# A nanobody against a dinitrogenase iron-molybdenum cofactor biosynthesis protein

The surface we are looking at is the end of a helix, the loop that follows it, and a neighbouring strand. It belongs to a dinitrogenase iron-molybdenum cofactor biosynthesis protein, and our binder, a nanobody, covers it.

Target sequence: MKIAIPMDDKTMEGDVCISFGRAPYFLFYDIETKDVVFIENSAATSQGGAGIKAAQMVVDNQVDALLTPRCGENAAEVLNAANVKIYKTSSASVQDNIAAFEEGTLPLLDEIHAGFHGHGGK

Starting nanobody: QVQLVESGGGLVQAGGSLRLSCAASGFTFSLRPMGWYRQAPGKEREFVAAIGARSGRPYYADSVKGRFTISRDNAKNTVYLQMNSLKPEDTAVYYCAVGRGGNLYLEDDYDYWGQGTQVTVSS

Predicted structure:
């Protein structure tokens, strides 16, 4: 079971980035092995479609779940088509959100709805 | 090879009690949330109760609050469901499940399931 998290910094002491598509890094975390991988997000400097491009990168890393504060409708469509479930982060701390995910206390991200049209995971 | 073996089901009169057990193996039990689901004939499988891995905090469906108690014993790799004040509508096959994380109320967030144990509550 592998999860993806948009990150401000490439460290486990860092914070979840509030922008999905333009986050500077992604954390890929395996909840069984505890393996940690940070990848620089090439979509962050994209002229357009950053959310869709970031979602495709997440899918290409074969994750089962995304933990994020926000995700745009177009990016969510890419993730949903690949069976990646999207959960809403509960705090800024990446470690706190991983613990909440492991406990099963994160809600599904319901902010995908109409309020985020055209701006996917910024 | 994850294995979940439920036991403790049976026939009981309304108002009675049963205690279900689920013996788990093949994974690190103390790190995984655990849940109980049930399926009555002709109905969808529904959430009954769950218990967090680290916190040990219990969660219940509204229909069983105050009557059912979930607990876990990490030393025995076992999760329990104490069922009191049983009603005919509690009649179902009860399934133990291992949570993968995410949201304890979502059936899709459980990745391993037991074979189930029948509970029958007669009026």
């Amino acid at each position: 079971m592998k999860i993806a998290i948009p990150m401000d910094d490439k460290t486990m002491e860092g914070d979840v980035c509030i922008s999905f598509g333009r986050a500077p890094y992604f954390l890929f975390y395996d909840i069984e092995t505890k393996d940690v991988v940070f990848i620089e997000n090439s979509a962050a400097t994209s002229q357009g479609g950053a959310g869709i491009k970031a979602a495709q990168m997440v899918v290409d890393n074969q994750v089962d779940a995304l933990l994020t504060p926000r995700c745009g409708e177009n990016a969510a469509e890419v993730l949903n088509a690949a069976n990646v479930k999207i959960y809403k982060t509960s705090s800024a701390s990446v470690q706190d959100n991983i613990a909440a995910f492991e406990e099963g206390t994160l809600p599904l991200l319901d902010e995908i709805h109409a309020g985020f049209h055209g701006h996917g995971g910024k | 090879q994850v294995q979940l073996v439920e036991s403790g089901g049976g026939l009981v009169q309304a108002g009675g009690s049963l205690r279900l057990s689920c013996a788990a193996s093949g994974f690190t039990f103390s790190l995984r949330p655990m849940g109980w689901y049930r399926q009555a004939p002709g109905k969808e499988r529904e959430f009954v109760a769950a218990i967090g891995a680290r916190s040990g905090r219990p969660y219940y469906a509204d229909s069983v609050k105050g009557r059912f108690t979930i607990s876990r014993d990490n030393a025995k790799n076992t999760v329990y469901l104490q069922m009191n004040s049983l009603k005919p509508e509690d009649t179902a096959v009860y399934y133990c499940a291992v949570g993968r994380g995410g949201n304890l109320y979502l059936e899709d967030d459980y990745d391993y399931w037991g074979q189930g144990t029948q509970v029958t509550v007669s009026s």

Numbering runs sequentially along each chain, without an antibody scheme. At the outset, the binder's CDR2 hydrogen-bonds to target E103 on the helix. Its CDR3 pairs backbone to backbone with target F101 and the G104–L106 loop, while binder D109 reaches target K85 and Y87 on the strand.

Every structure and outcome here is a model's prediction; no binding has been measured. Each round starts from the best design so far and is compared with it.

## Round 1: Y59Q/L104I

We begin with Y59Q/L104I. Binder Y59, in CDR2, grazes target T105, while L104, in CDR3, rests against target G104 and hydrogen-bonds to it through the backbone. Predicted binding is essentially unchanged, so neither replacement stays. Binder I104 makes the same contacts as leucine, and Q59 finds no steady partner. A backbone bond can plausibly survive such a swap of aliphatic side chains.

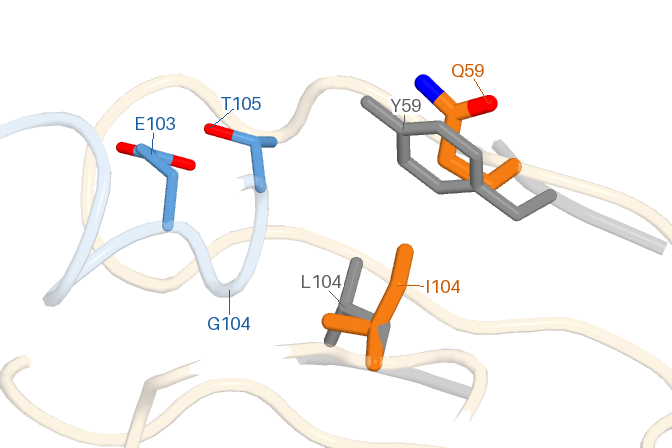
Y59Q/L104I near target E103, G104 and T105, with old side chains in gray, new ones in orange and target residues in blue. In every panel, a dashed line is a polar contact in that particular model; the discussion ignores those that don't recur across predictions.

## Round 2: L31R/Y59F

Next comes L31R/Y59F. Binder L31, in CDR1, has no lasting contact with the target, and Y59 only brushes target T105. Computed binding goes up, and we carry both forward. Binder F59 still just brushes T105, and R31 lands near target K34, another positive charge. These contacts do not explain the gain.

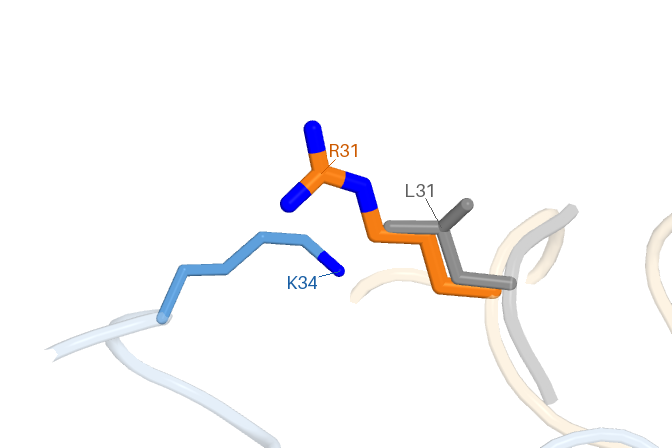
L31R beside target K34.

## Round 3: A53P/L104V

Binder A53, in CDR2, makes a backbone hydrogen bond to target E103, and L104 sits against target G104. With A53P/L104V we have a better predicted binder, and both replacements stay. Proline has no amide hydrogen to donate, and P53 packs against E103 instead; V104 preserves leucine's contacts. Either replacement might steady its loop, but we cannot divide the credit.

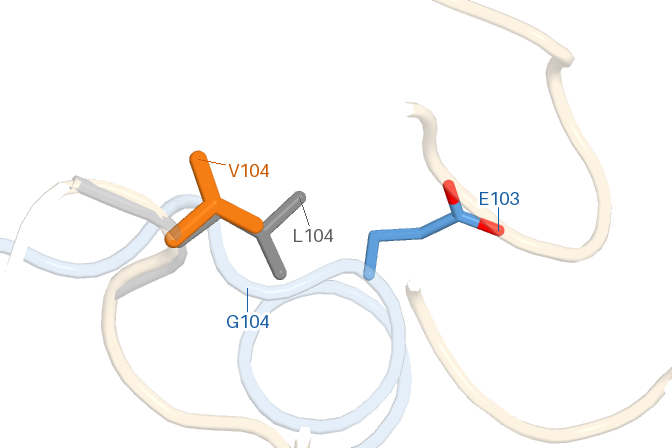
L104V with target E103 and G104.

## Round 4: S55R

Now consider S55R. Binder S55, in CDR2, hydrogen-bonds to target E103 through both backbone and side chain. Predicted affinity decreases, so serine remains. R55 makes no steady contact, and binder R54 loses its own backbone bond to E103, although F59 gains packing on target T105. A short hydroxyl side chain apparently fits this glutamate better than a long, positive one.

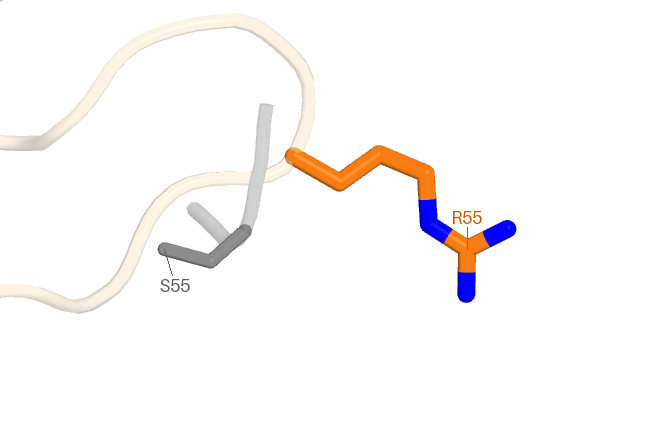
S55R, with the old binder laid onto the new pose and no target residue close enough to draw.

## Round 5: R32N/D108E

In R32N/D108E, we replace two lightly engaged binder residues: R32 in CDR1 skims target E32, and D108 in CDR3 skims target K85. The design ranks far worse and is set aside.

Binder N32 has no steady contact, while E108 makes a backbone hydrogen bond to K85. Binder R31 shifts its hydrogen bond from the backbone of target I31 to that of E32, and binder R100 gains one to the backbone of target D64. Removing a positive charge near E32 may be costly, but the pair leaves the cause open.

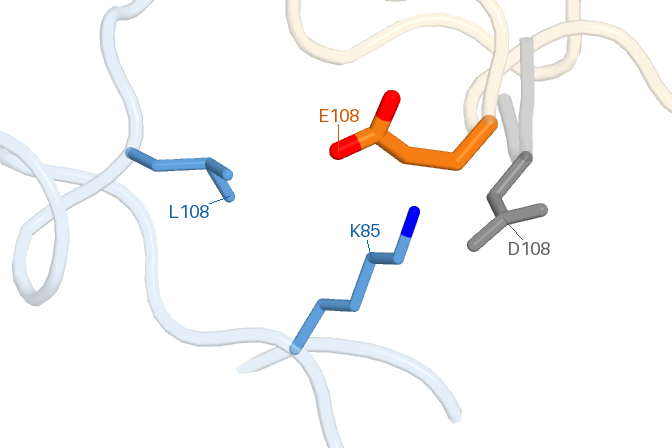
D108E near target K85 and L108.

## Round 6: P33Y

Binder P33, in CDR1, makes only glancing contact with target E102 and E103. We try P33Y. Predicted binding is improved, and the tyrosine joins the best design so far.

Y33 packs against target E103 and G104. Elsewhere, binder R31 gains a hydrogen bond to the backbone of target E32, and F59 settles onto target T105. Glycine leaves its backbone exposed, so a broad aromatic ring probably covers surface here that proline cannot reach.

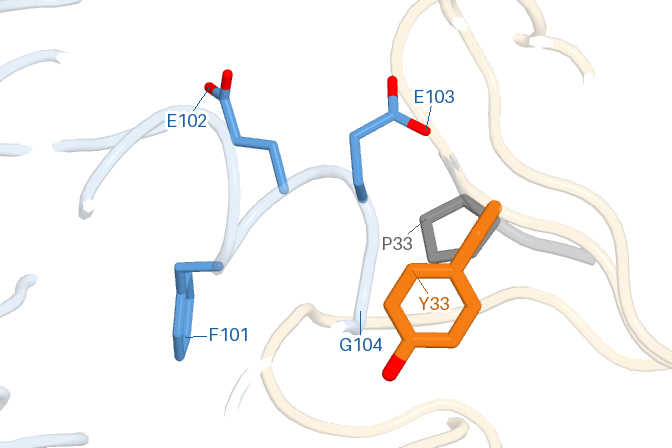
P33Y beside target F101, E102, E103 and G104.

## Round 7: G101M

G101M adds a side chain in CDR3, where binder G101 lies lightly against target Y87 and F101. Computed binding goes down, and we keep glycine. M101 packs against target M1, I31, F101 and E102, yet binder R31 loses its bond to target E32. The added bulk may strain CDR3 just beside binder G102, which pairs with the target's backbone.

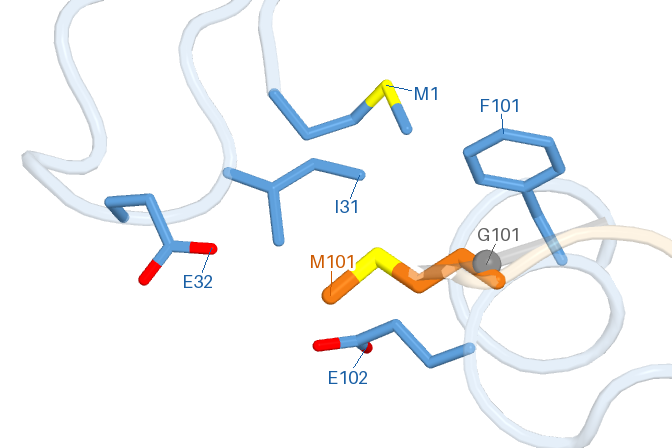
G101M among target M1, I31, E32, F101 and E102.

## Round 8: R54K

What about R54K? Binder R54, in CDR2, forms a salt bridge with target E102 and a backbone hydrogen bond to E103. The design ranks about the same, and arginine stays. K54 keeps the backbone bond without the salt bridge, which suggests that this particular charge pair adds little.

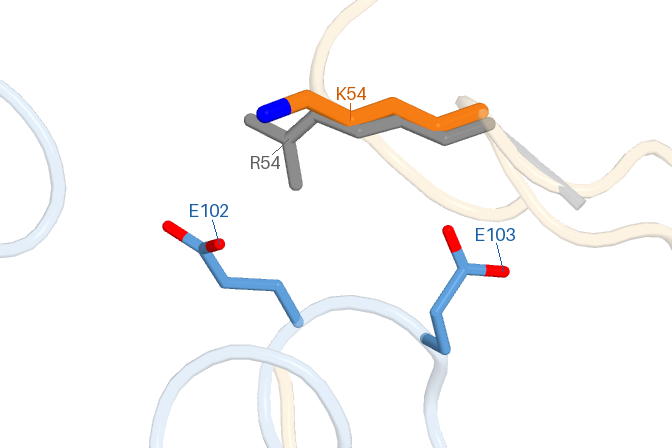
R54K near target E102 and E103.

## Round 9: P53G

With P53G we remove the binder ring that leans on target E103. Predicted affinity hardly moves, so we continue with proline. G53 makes a backbone hydrogen bond to E103, perhaps compensating for the missing packing. Binder R31's bond to target E32 and R54's salt bridge to target E102 both disappear, so neither looks essential.

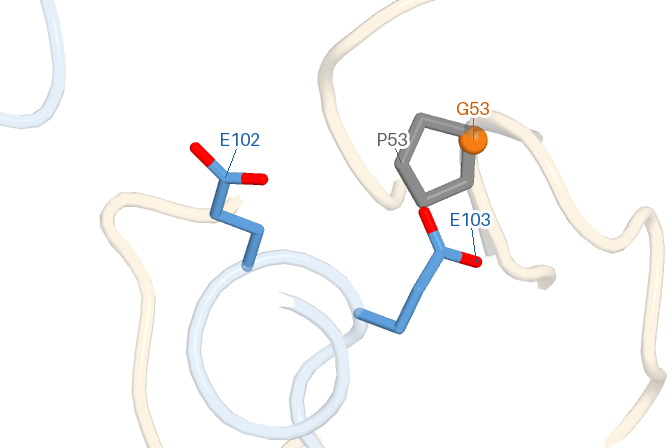
P53G with target E102 and E103.

## Round 10: Y33S/D108Y

Binder Y33 covers target E103 and G104, and D108 just reaches target K85. Y33S/D108Y gives a much poorer predicted binder, which we drop. S33 hydrogen-bonds to the backbone of target E102 and E103. Binder Y108 packs against K85, while D109 loses its salt bridge to that lysine. Either the lost ring or the lost charge pair could be responsible.

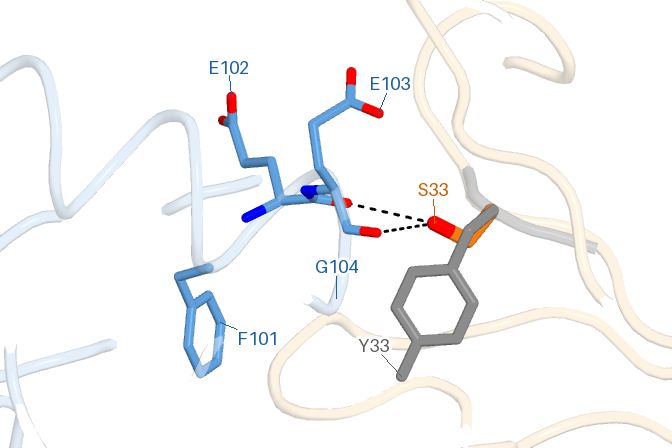
Y33S beside target F101, E102, E103 and G104.

## Round 11: D108F

Here D108F alone replaces the binder aspartate at the edge of target K85. Predicted binding is about unchanged, and we retain aspartate. Like tyrosine, F108 packs against K85, and binder D109 again loses its salt bridge. Since that trade is tolerated, Y33S becomes the likelier cause of the previous round's drop.

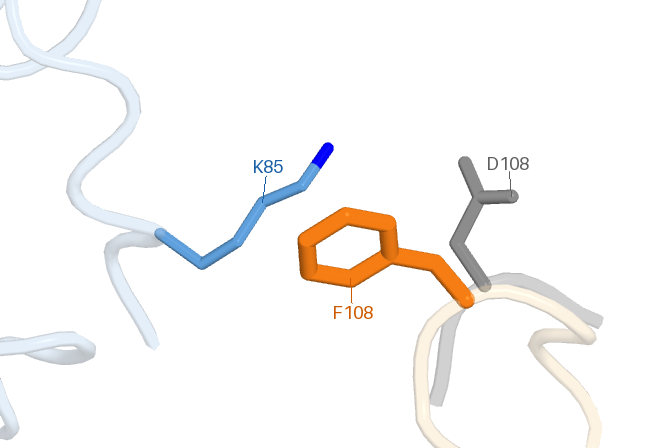
D108F next to target K85.

## Round 12: Y33P/F59Y

Y33P/F59Y restores two starting residues, replacing the binder rings that rest on target E103 and G104, and on T105, respectively. Computed binding goes down sharply; both reversions are discarded. Binder P33 only grazes target E102 and E103, Y59 only grazes T105, and R54 loses its salt bridge to E102. Thinner packing across this stretch is the likely reason.

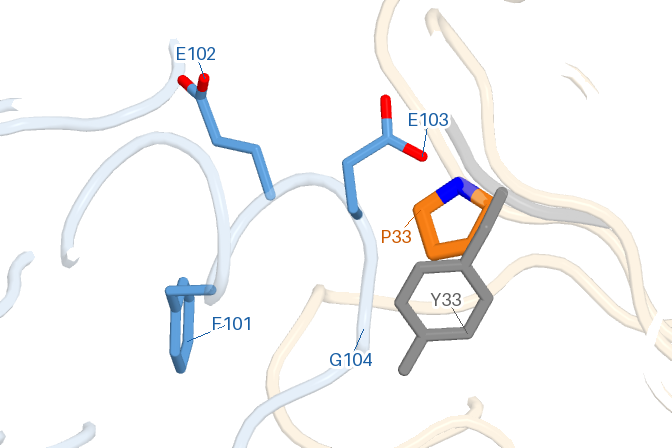
Y33P near target F101, E102, E103 and G104.

## Round 13: G52E/P53R

We turn to G52E/P53R in CDR2. Binder G52 is in faint contact with target E103, and P53 packs against it. Predicted affinity decreases steeply, and we keep neither.

Binder R53 packs against and forms salt bridges with target E102 and E103, and makes a backbone bond to E103. But E52 presses a negative charge against E103, binder R54 loses its bonds to both glutamates, and R31 loses its bond to target E32. Repulsion and crowding may outweigh the new salt bridges.

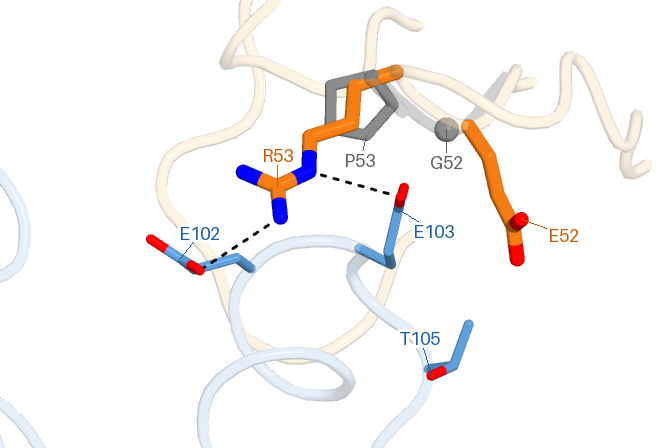
G52E/P53R near target E102, E103 and T105.

## Round 14: P53Y/G101D

P53Y/G101D changes the binder proline resting on target E103 and the glycine skirting target Y87 and F101. This design ranks far worse and is not taken forward. The model cannot place the binder with confidence, so we have no reliable new contacts to interpret and cannot tell which replacement is responsible.

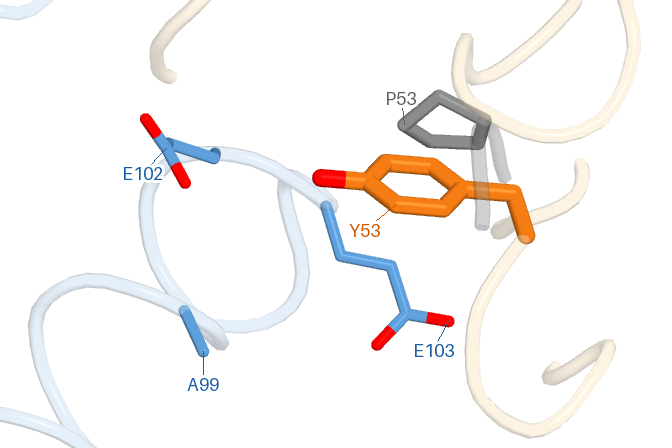
P53Y with target A99, E102 and E103.

## Round 15: G101Q

G101Q puts a polar side chain on the binder, where glycine has only slight contact with target Y87 and F101. Predicted binding is greatly reduced, so glycine stays. Q101 packs against target M1, F101 and E102, and binder R31 loses its bond to target E32. As with methionine, the loop may accommodate a side chain poorly, and partly burying a polar amide could add to the cost.

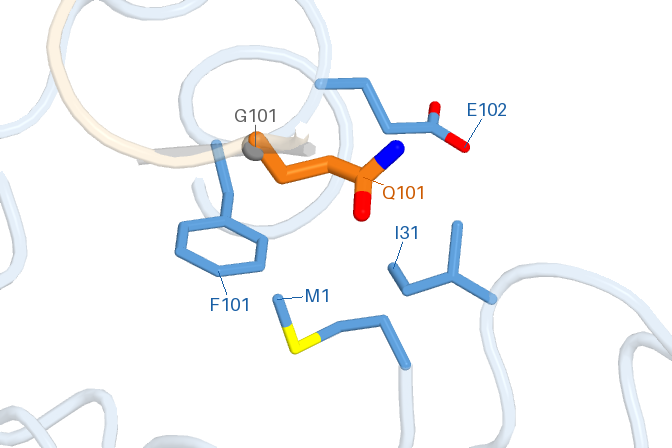
G101Q among target M1, I31, F101 and E102.

## Round 16: Y33P/P53A

Y33P/P53A returns two binder positions to their starting residues: Y33 lies across target E103 and G104, and P53 lies against E103. The result is a poorer predicted binder, and we leave it aside.

Binder A53 regains its backbone bond to E103, but P33 scarcely reaches E102 and E103. Binder R31 loses its bond to target E32, and D109 its packing on target Y87. Since glycine is tolerated at position 53, the missing tyrosine is the likelier cause.

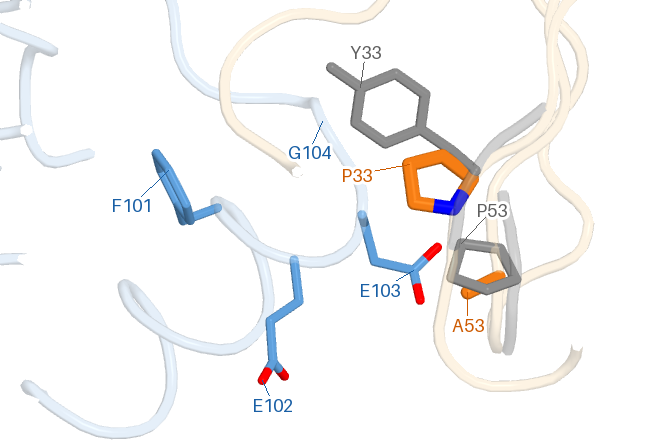
Y33P/P53A near target F101, E102, E103 and G104.

## What this target wants from a binder

The best design overall comes from round 6 and carries L31R/P33Y/A53P/Y59F/L104V. It ranks far better than the start, and its predicted interface is confident.

Final nanobody: QVQLVESGGGLVQAGGSLRLSCAASGFTFSRRYMGWYRQAPGKEREFVAAIGPRSGRPFYADSVKGRFTISRDNAKNTVYLQMNSLKPEDTAVYYCAVGRGGNVYLEDDYDYWGQGTQVTVSS

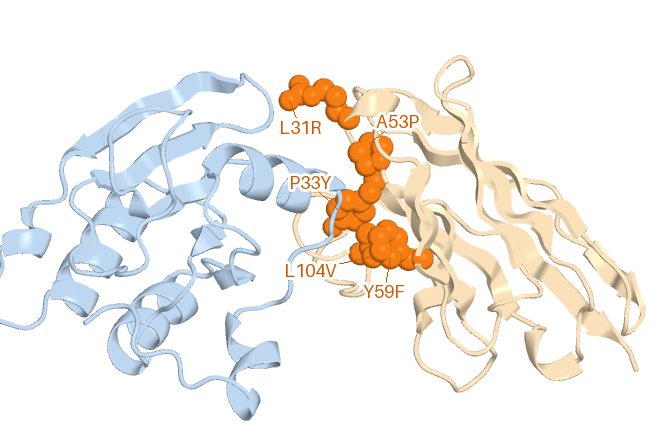
The whole final complex, with the target in pale blue, the binder in pale orange and side chains that differ from the start as orange spheres.

The predictions favor a binder that grips target F101 through L106. Binder G102, N103 and V104 hydrogen-bond to that backbone, and position 104 appears to accept several aliphatic side chains. Binder L106 packs on target L108, R100 on target M1, and D109 meets target K85 and Y87, though those binder positions go untested.

The clearest preferences are an aromatic tyrosine at binder position 33, over target E103 and G104; a small hydrogen-bonding serine at 55, facing E103; and glycine at 101. Binder F59 on target T105, R31 by the backbone of target I31 and E32, and R32, which forms a salt bridge with E32 in the final model, are supported only by paired replacements. There is some latitude for proline or glycine at binder position 53, arginine or lysine at 54, and aspartate or phenylalanine at 108.

The predictions argue against adding a side chain at binder position 101, shrinking 33, putting arginine at 55, or crowding 52 and 53 with large charged residues. On this surface, extra contacts alone do not make a better predicted binder.